# A helical minibinder on ribosomal protein uS17

The binder covers a stretch of β-strands on small ribosomal subunit protein uS17 from Leptonema illini, where aromatic and aliphatic side chains lie among basic residues and exposed backbone groups. All structures and outcomes here are computed predictions, untested by experiment.

Target: MKERNKNLRIVQGRVVSDAMDKTRVILLETFYTHPKFRKIVKVSRRLKIHDERNESKKDDIVQAVETRPLSRQKRHRLFKIIQRGQI

Starting binder, 92 residues: SGEYYLQKFRNMVREIREKYPFANPTLVQAIVKGVRAFFEEVEEKGFGHADEAMRHMEEGFDQALGLVSERQKLVVRAMRQAFREAAREYLQ

Co-folded model of the target and the binder:
Amino acid sequence: MKERNKNLRIVQGRVVSDAMDKTRVILLETFYTHPKFRKIVKVSRRLKIHDERNESKKDDIVQAVETRPLSRQKRHRLFKIIQRGQI
Amino acid sequence: SGEYYLQKFRNMVREIREKYPFANPTLVQAIVKGVRAFFEEVEEKGFGHADEAMRHMEEGFDQALGLVSERQKLVVRAMRQAFREAAREYLQ
Repeated sequence: MKERNKNLRIVQGRVVSDAMDKTRVILLETFYTHPKFRKIVKVSRRLKIHDERNESKKDDIVQAVETRPLSRQKRHRLFKIIQRGQI
Repeated sequence: SGEYYLQKFRNMVREIREKYPFANPTLVQAIVKGVRAFFEEVEEKGFGHADEAMRHMEEGFDQALGLVSERQKLVVRAMRQAFREAAREYLQ
């Protein structure tokens, strides 16, 4: 029997804290065009993600995927490091 | 038609996303929406409106450059150039 996979919900952000073991805080910036002001608007939020192997570091651009809750605040895990912030 | 040049712009955006994998997806979408509005506006109001519409777009790109991180500025500049190319061809 094969278990059916659901479509993954992926978000992208910049790591702003790597201080916690196996946990990263990422900044998600969302942009949209405001219809009345006819300009681009930026809205930001922070998200904790699980990074089992501590692979991502501050300033990395990463993708995280939604997962079953790992704690009250962690509902995503590191999926992919898109770009390193520092070498 | 305006739709044809909007599609050319979208094709160039696809290449930009490949070149800059870090491109913020919602930033890219917001800019595409603005470019679509440009082509729709000029198509509806005629090419006599094009100079004003171009000025508004350039101001919008300047505003976007001021809003984004240094990394994302690369994406905005590339999209700006792609827009200028498509708009130039459309308005010939």

Each variant is built on the current lead, the best design so far, and compared with it. Mutations are always in the binder, and residues of uS17 are labelled "target".

## A30I and H56L

A30, in helix 2, rests against target F31, Y32 and I40 and makes a backbone hydrogen bond to target T33. H56, in helix 3, hydrogen-bonds to target R38. The pair gives a predicted gain and becomes the current lead. I30 keeps the packing and trades the bond for side-chain contact with target T33, while L56 lies against target R38. Added nonpolar contact from either mutation may be responsible.

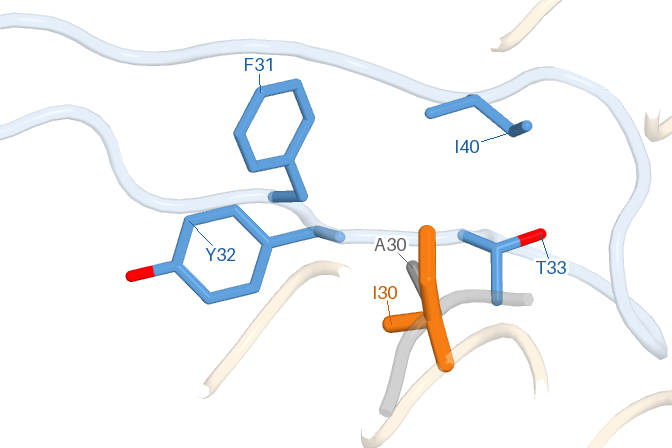
A30I beside target F31, Y32, T33 and I40, with the old side chain gray, the new one orange and target residues blue. Only one of the repeated predictions is pictured each time, with dashes for its possible hydrogen bonds; the description keeps to bonds found in a majority of the models.

## I30A and V42L

I30 sits against target F31, Y32, T33 and I40, whereas V42 has no lasting target contact. A predicted loss follows. A30 recovers its backbone bond, and L42 makes no stable contact. The smaller residue 30 may leave space unfilled, although V42L could also contribute.

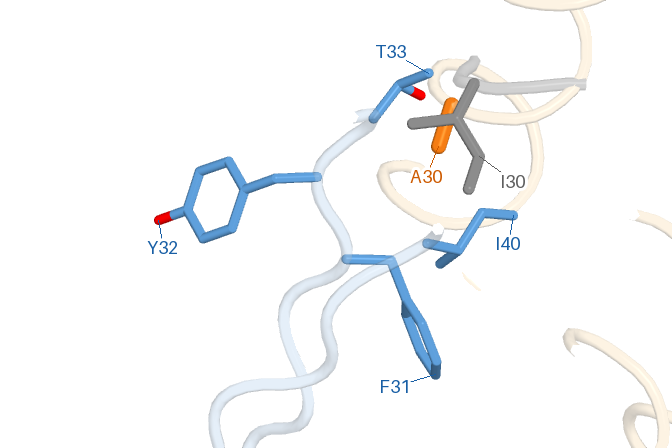
I30A beside target F31, Y32, T33 and I40.

## F22Y and F47K

The loop residue F22 touches target I61 and Q83, and its backbone bonds to target Q12. F47, in helix 3, has no steady partner on the target. The prediction is essentially unchanged, and the lead stays. Y22 reproduces the old contacts, suggesting room for a hydroxyl, and K47 remains outside the interface.

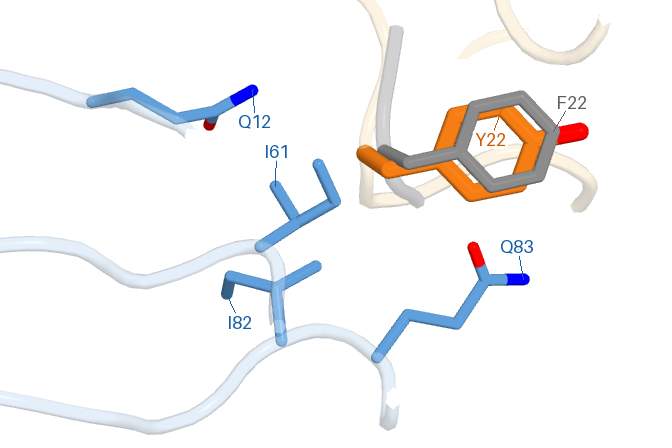
F22Y beside target Q12, I61, I82 and Q83.

## F22Y and I31V

The same loop mutation accompanies shortening of I31, which contacts target F37 from helix 2. This variant is predicted to match the lead and is not kept. Y22 loses target I61, but V31 still reaches target F37, now joined by I30, which may offset the missing methyl group.

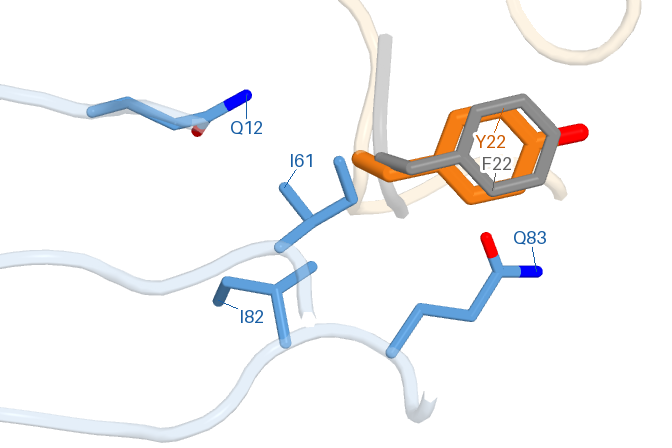
F22Y with target Q12, I61, I82 and Q83.

## F22Y and R71K

Here F22Y is paired with a mutation at R71, in helix 4, which leans on target I61 and hydrogen-bonds to target Q83. There is no appreciable predicted change, so neither is adopted. Y22 keeps the loop's contacts and K71 retains only the hydrogen bond, so the arginine's packing appears dispensable.

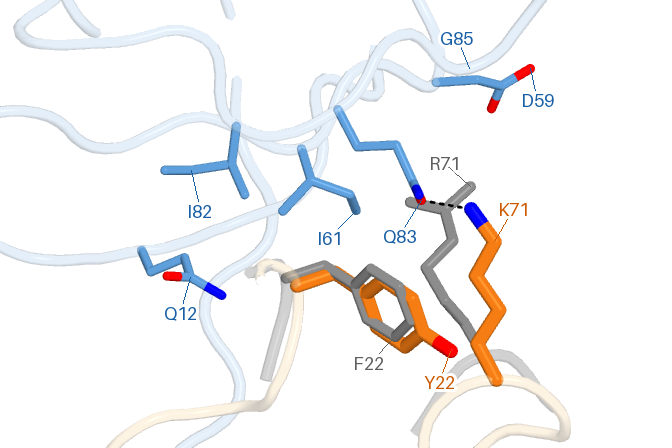
F22Y and R71K near target Q12, D59, I61 and Q83.

## L27F, E41G and G60K

In helix 2, L27 contacts target F31 and E41 grazes target K36. G60, in helix 3, only brushes target F37 and I40. Together the mutations bring a predicted loss. F27 keeps its partner and K60 reaches target I40, but I30, I31 and A37 each shed contact. Glycine may loosen helix 2, and lysine may be unwelcome on this basic surface.

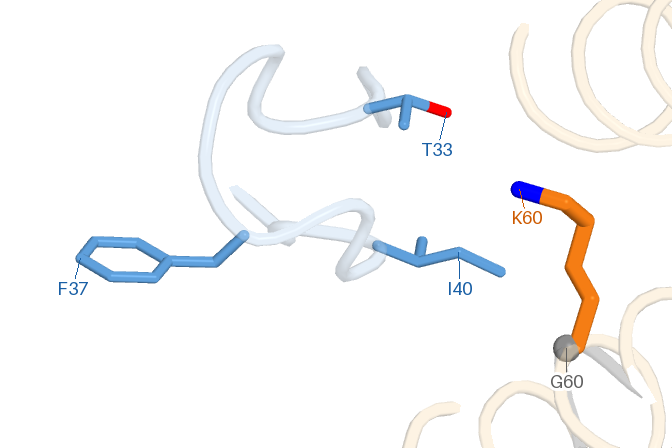
G60K beside target T33, F37 and I40.

## I31V, F61M and R71E

I31 and the helix 3 residue F61 both touch target F37, while R71 engages target I61 and Q83. The variant comes out level in the prediction, leaving the lead in place. V31 and M61 let go of the target, and E71 only skims target I61. These contacts seem to matter little, since even a charge reversal is tolerated.

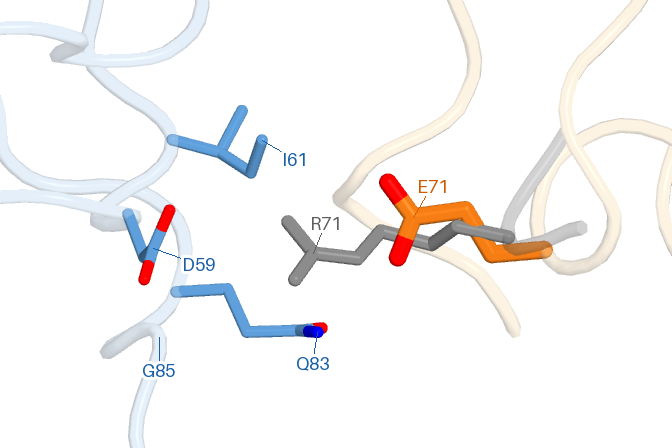
R71E near target D59, I61, Q83 and G85.

## F22L, L27I and Q63Y

F22 meets target Q12, I61 and Q83, and L27 meets target F31. From helix 3, Q63 hydrogen-bonds to the backbone of target K39 and I40. The result is a large predicted loss. No reliable binding pose emerges, so contacts cannot explain it. One possibility is that tyrosine cannot replace the glutamine amide against the strand.

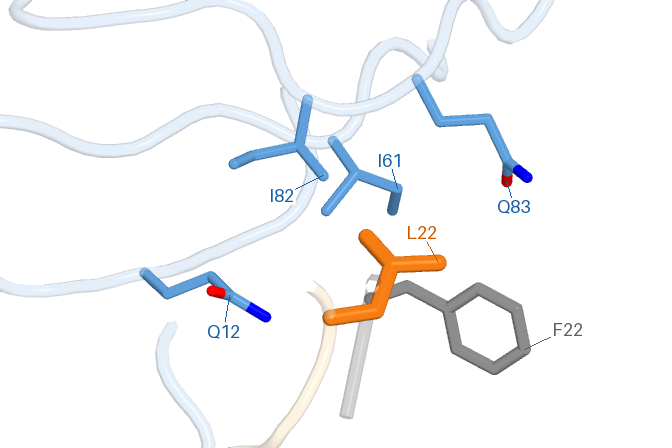
F22L beside target Q12, I61, I82 and Q83.

## T26I, L27S and R71F

T26 touches target T30 and bonds to the backbone of target F31, the residue that L27 also contacts. R71 lies at target I61 and Q83. The predicted loss is large, and the binder's placement becomes uncertain. Since position 71 accepts other substitutions, removing the threonine hydroxyl or the leucine's bulk is the likelier cause.

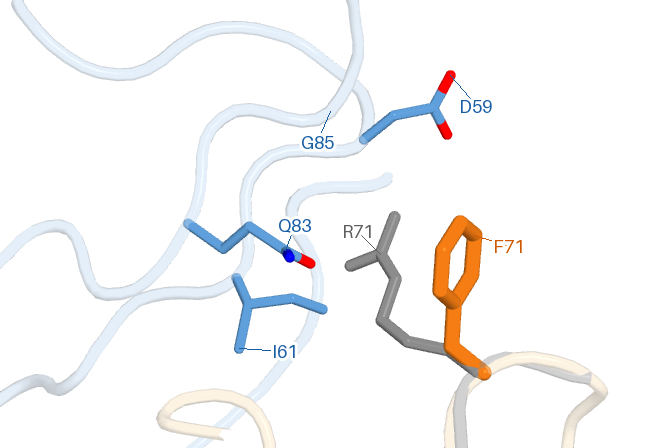
R71F overlaid on the current lead's pose, near target D59, I61, Q83 and G85.

## I30A, D51E and G60F

I30 contacts target F31, Y32, T33 and I40. In helix 3, D51 has no stable target contact and G60 hardly reaches the surface. This combination yields a predicted gain and is carried forward as the current lead.

F60 spreads across target T33, R38, K39 and I40, while E51 stays clear. A30 regains its backbone bond, T26 adds one to the backbone of target E29, and K33 settles against target T33 and P35. Because I30A earlier accompanied a loss, the ring probably supplies packing that makes alanine sufficient, though no variant isolates it.

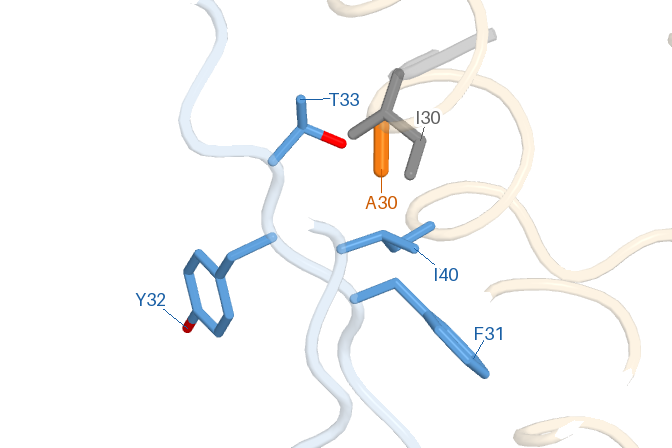
I30A with target F31, Y32, T33 and I40.

## F22L, P25G and K33I

F22 and P25 both meet target Q12, with F22 also against target I61 and Q83. K33 lies on target T33 and P35. A loss is predicted. I33 keeps its partners, but L22 shifts to target I82 and Q83, G25 loses contact, and neither L22 nor A23 bonds to target Q12. The smaller side chains and flexible glycine may unsettle the loop.

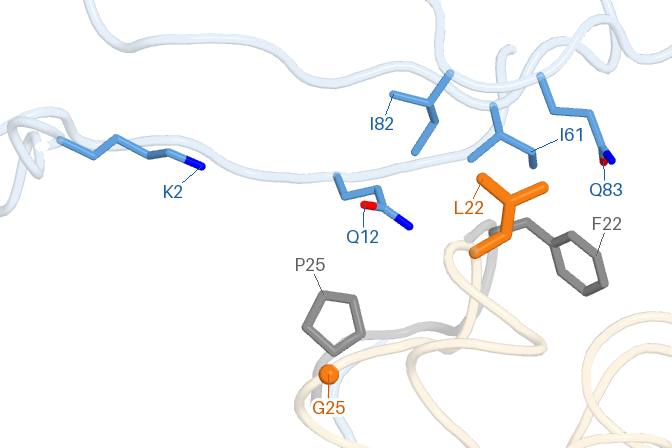
F22L and P25G near target Q12, I61, I82 and Q83.

## A30L and R71Q

A30 again has its packing and its bond to target T33. R71 now bonds to the backbone of target D59, besides engaging target I61 and Q83. The mutations produce a predicted loss. L30 gives up the backbone bond, K33 loses its contacts, and Q71 holds only target Q83. With F60 present, a larger residue 30 may crowd their shared patch.

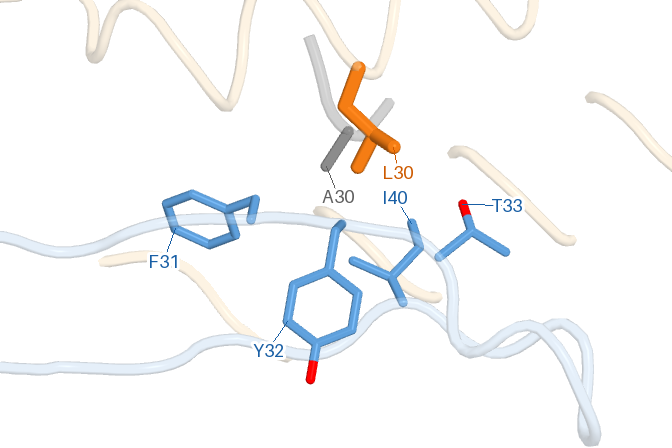
A30L beside target F31, Y32, T33 and I40.

## L56A and F60A

L56 now only grazes target R38, whereas F60 covers target T33, R38, K39 and I40. Truncating both leads to a predicted loss. A56 makes no steady contact, A60 scarcely reaches target R38, and K33 and A37 slip off target P35. The missing ring is the more plausible cause, given how much it covered.

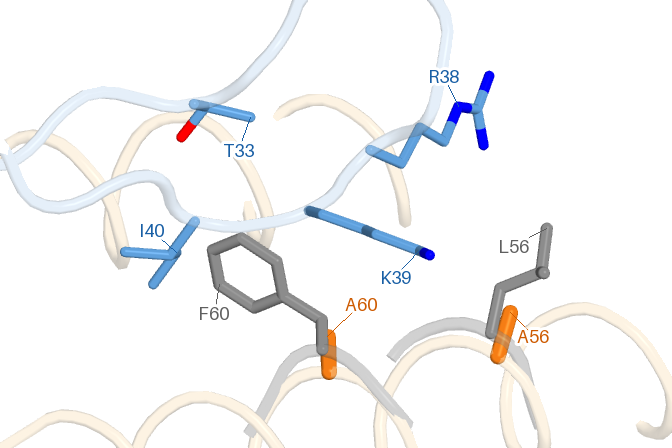
F60A and L56A near target T33, R38, K39 and I40.

## F22Y, K33Q and R71K

F22 and R71 share target I61 and Q83, and K33 contacts target T33 and P35. The predicted outcome is a tie, and the lead is retained. Y22 and K71 stay on target Q83 but leave target I61, while Q33 keeps only target T33. The surrendered contacts are probably peripheral.

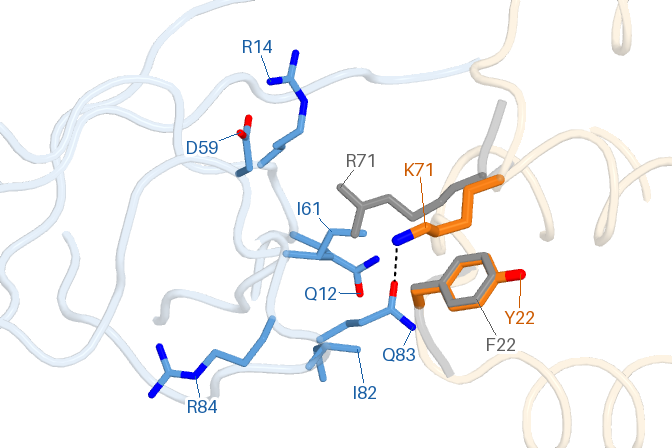
F22Y and R71K near target Q12, D59, I61 and Q83.

## A23P, F60I and Q63M

The backbone of A23 bonds to target Q12. F60 spans its patch, and Q63 bonds to the backbone of target R38 and I40 while touching target K39. Replacing all three causes a large predicted loss. P23, which has no backbone NH, loses its bond, I60 reaches only target R38, and M63 touches target K39 without hydrogen bonding. Weakening the loop and helix 3 together probably compounds the damage.

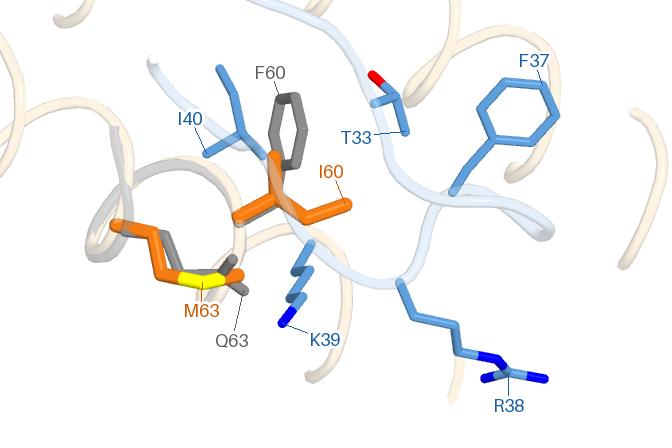
F60I and Q63M beside target T33, R38, K39 and I40.

## N24Y, P25Y and I31V

N24 bonds to the backbone of target E29 and contacts target F31. P25 touches target Q12, and I31 brushes target T33 and I40. Neither gain nor loss is predicted, and the lead stands. Y24 moves onto target Q12, Y25 loses contact, and V31 grazes target T33. Hydrogen bonds from residues 23, 24 and 26 disappear, so the contacts do not readily explain the tolerance.

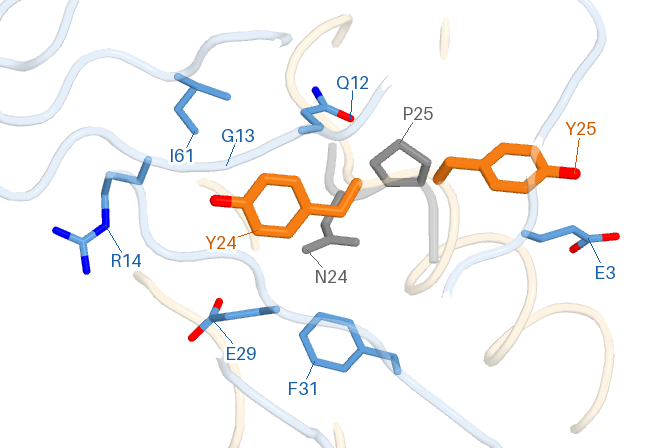
N24Y and P25Y near target Q12, R14, E29 and F31.

## L56M and F60K

L56 sits at the fringe of target R38, and F60 lies across target T33, R38, K39 and I40. This pair shows a predicted loss. M56 contacts target R38, while K60 bonds to that residue's backbone and touches target I40. K33 loses its contacts. Lysine probably covers the patch less well than a ring, and adds positive charge beside basic residues.

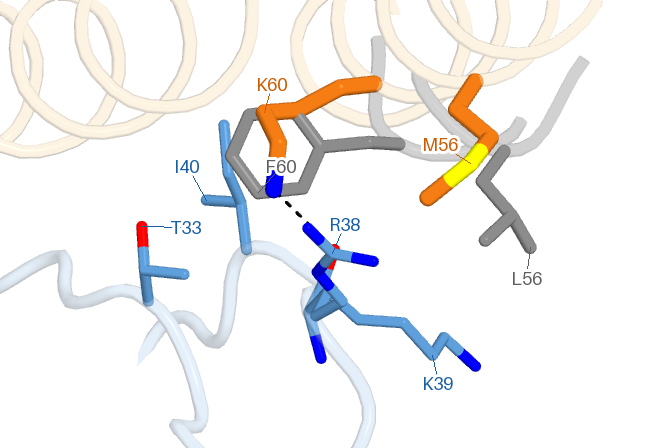
F60K and L56M near target T33, R38, K39 and I40.

## What the target asks of a binder

The best design comes from the I30A, D51E and G60F variant. It differs from the start by D51E, H56L and G60F, with a large predicted gain and a confidently modelled interface.

Final binder: SGEYYLQKFRNMVREIREKYPFANPTLVQAIVKGVRAFFEEVEEKGFGHAEEAMRLMEEFFDQALGLVSERQKLVVRAMRQAFREAAREYLQ

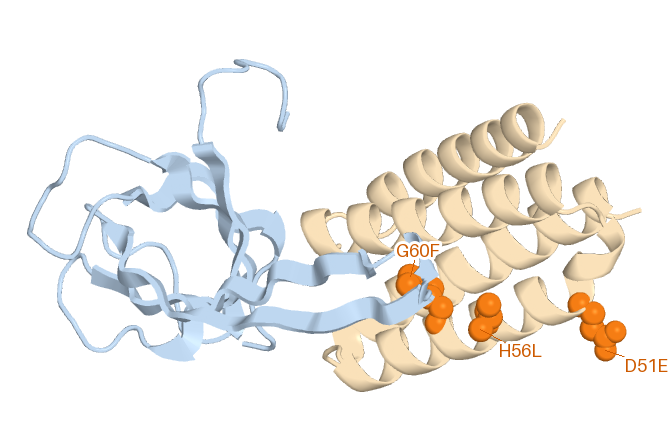
The whole final complex, with the target pale blue, the binder pale orange and side chains that differ from the start as orange spheres.

The predictions favor nonpolar cover around target F31, T33 and I40, supplied by phenylalanine at binder position 60, a small alanine at 30 and leucine at 27. Bulk at position 30 looks useful only while position 60 is small. They also favor polar side chains that bond to exposed target backbone, namely T26 and Q63, and an aromatic residue at 22, with its backbone and that of A23 near target Q12. Positions 24, 31, 33 and 71 appear more permissive.

Changes to avoid include leucine at 22, proline at 23, lysine or smaller residues in place of F60, and replacement of T26, L27 or Q63. Each appears only in combination with other mutations, so its individual predicted cost remains an inference.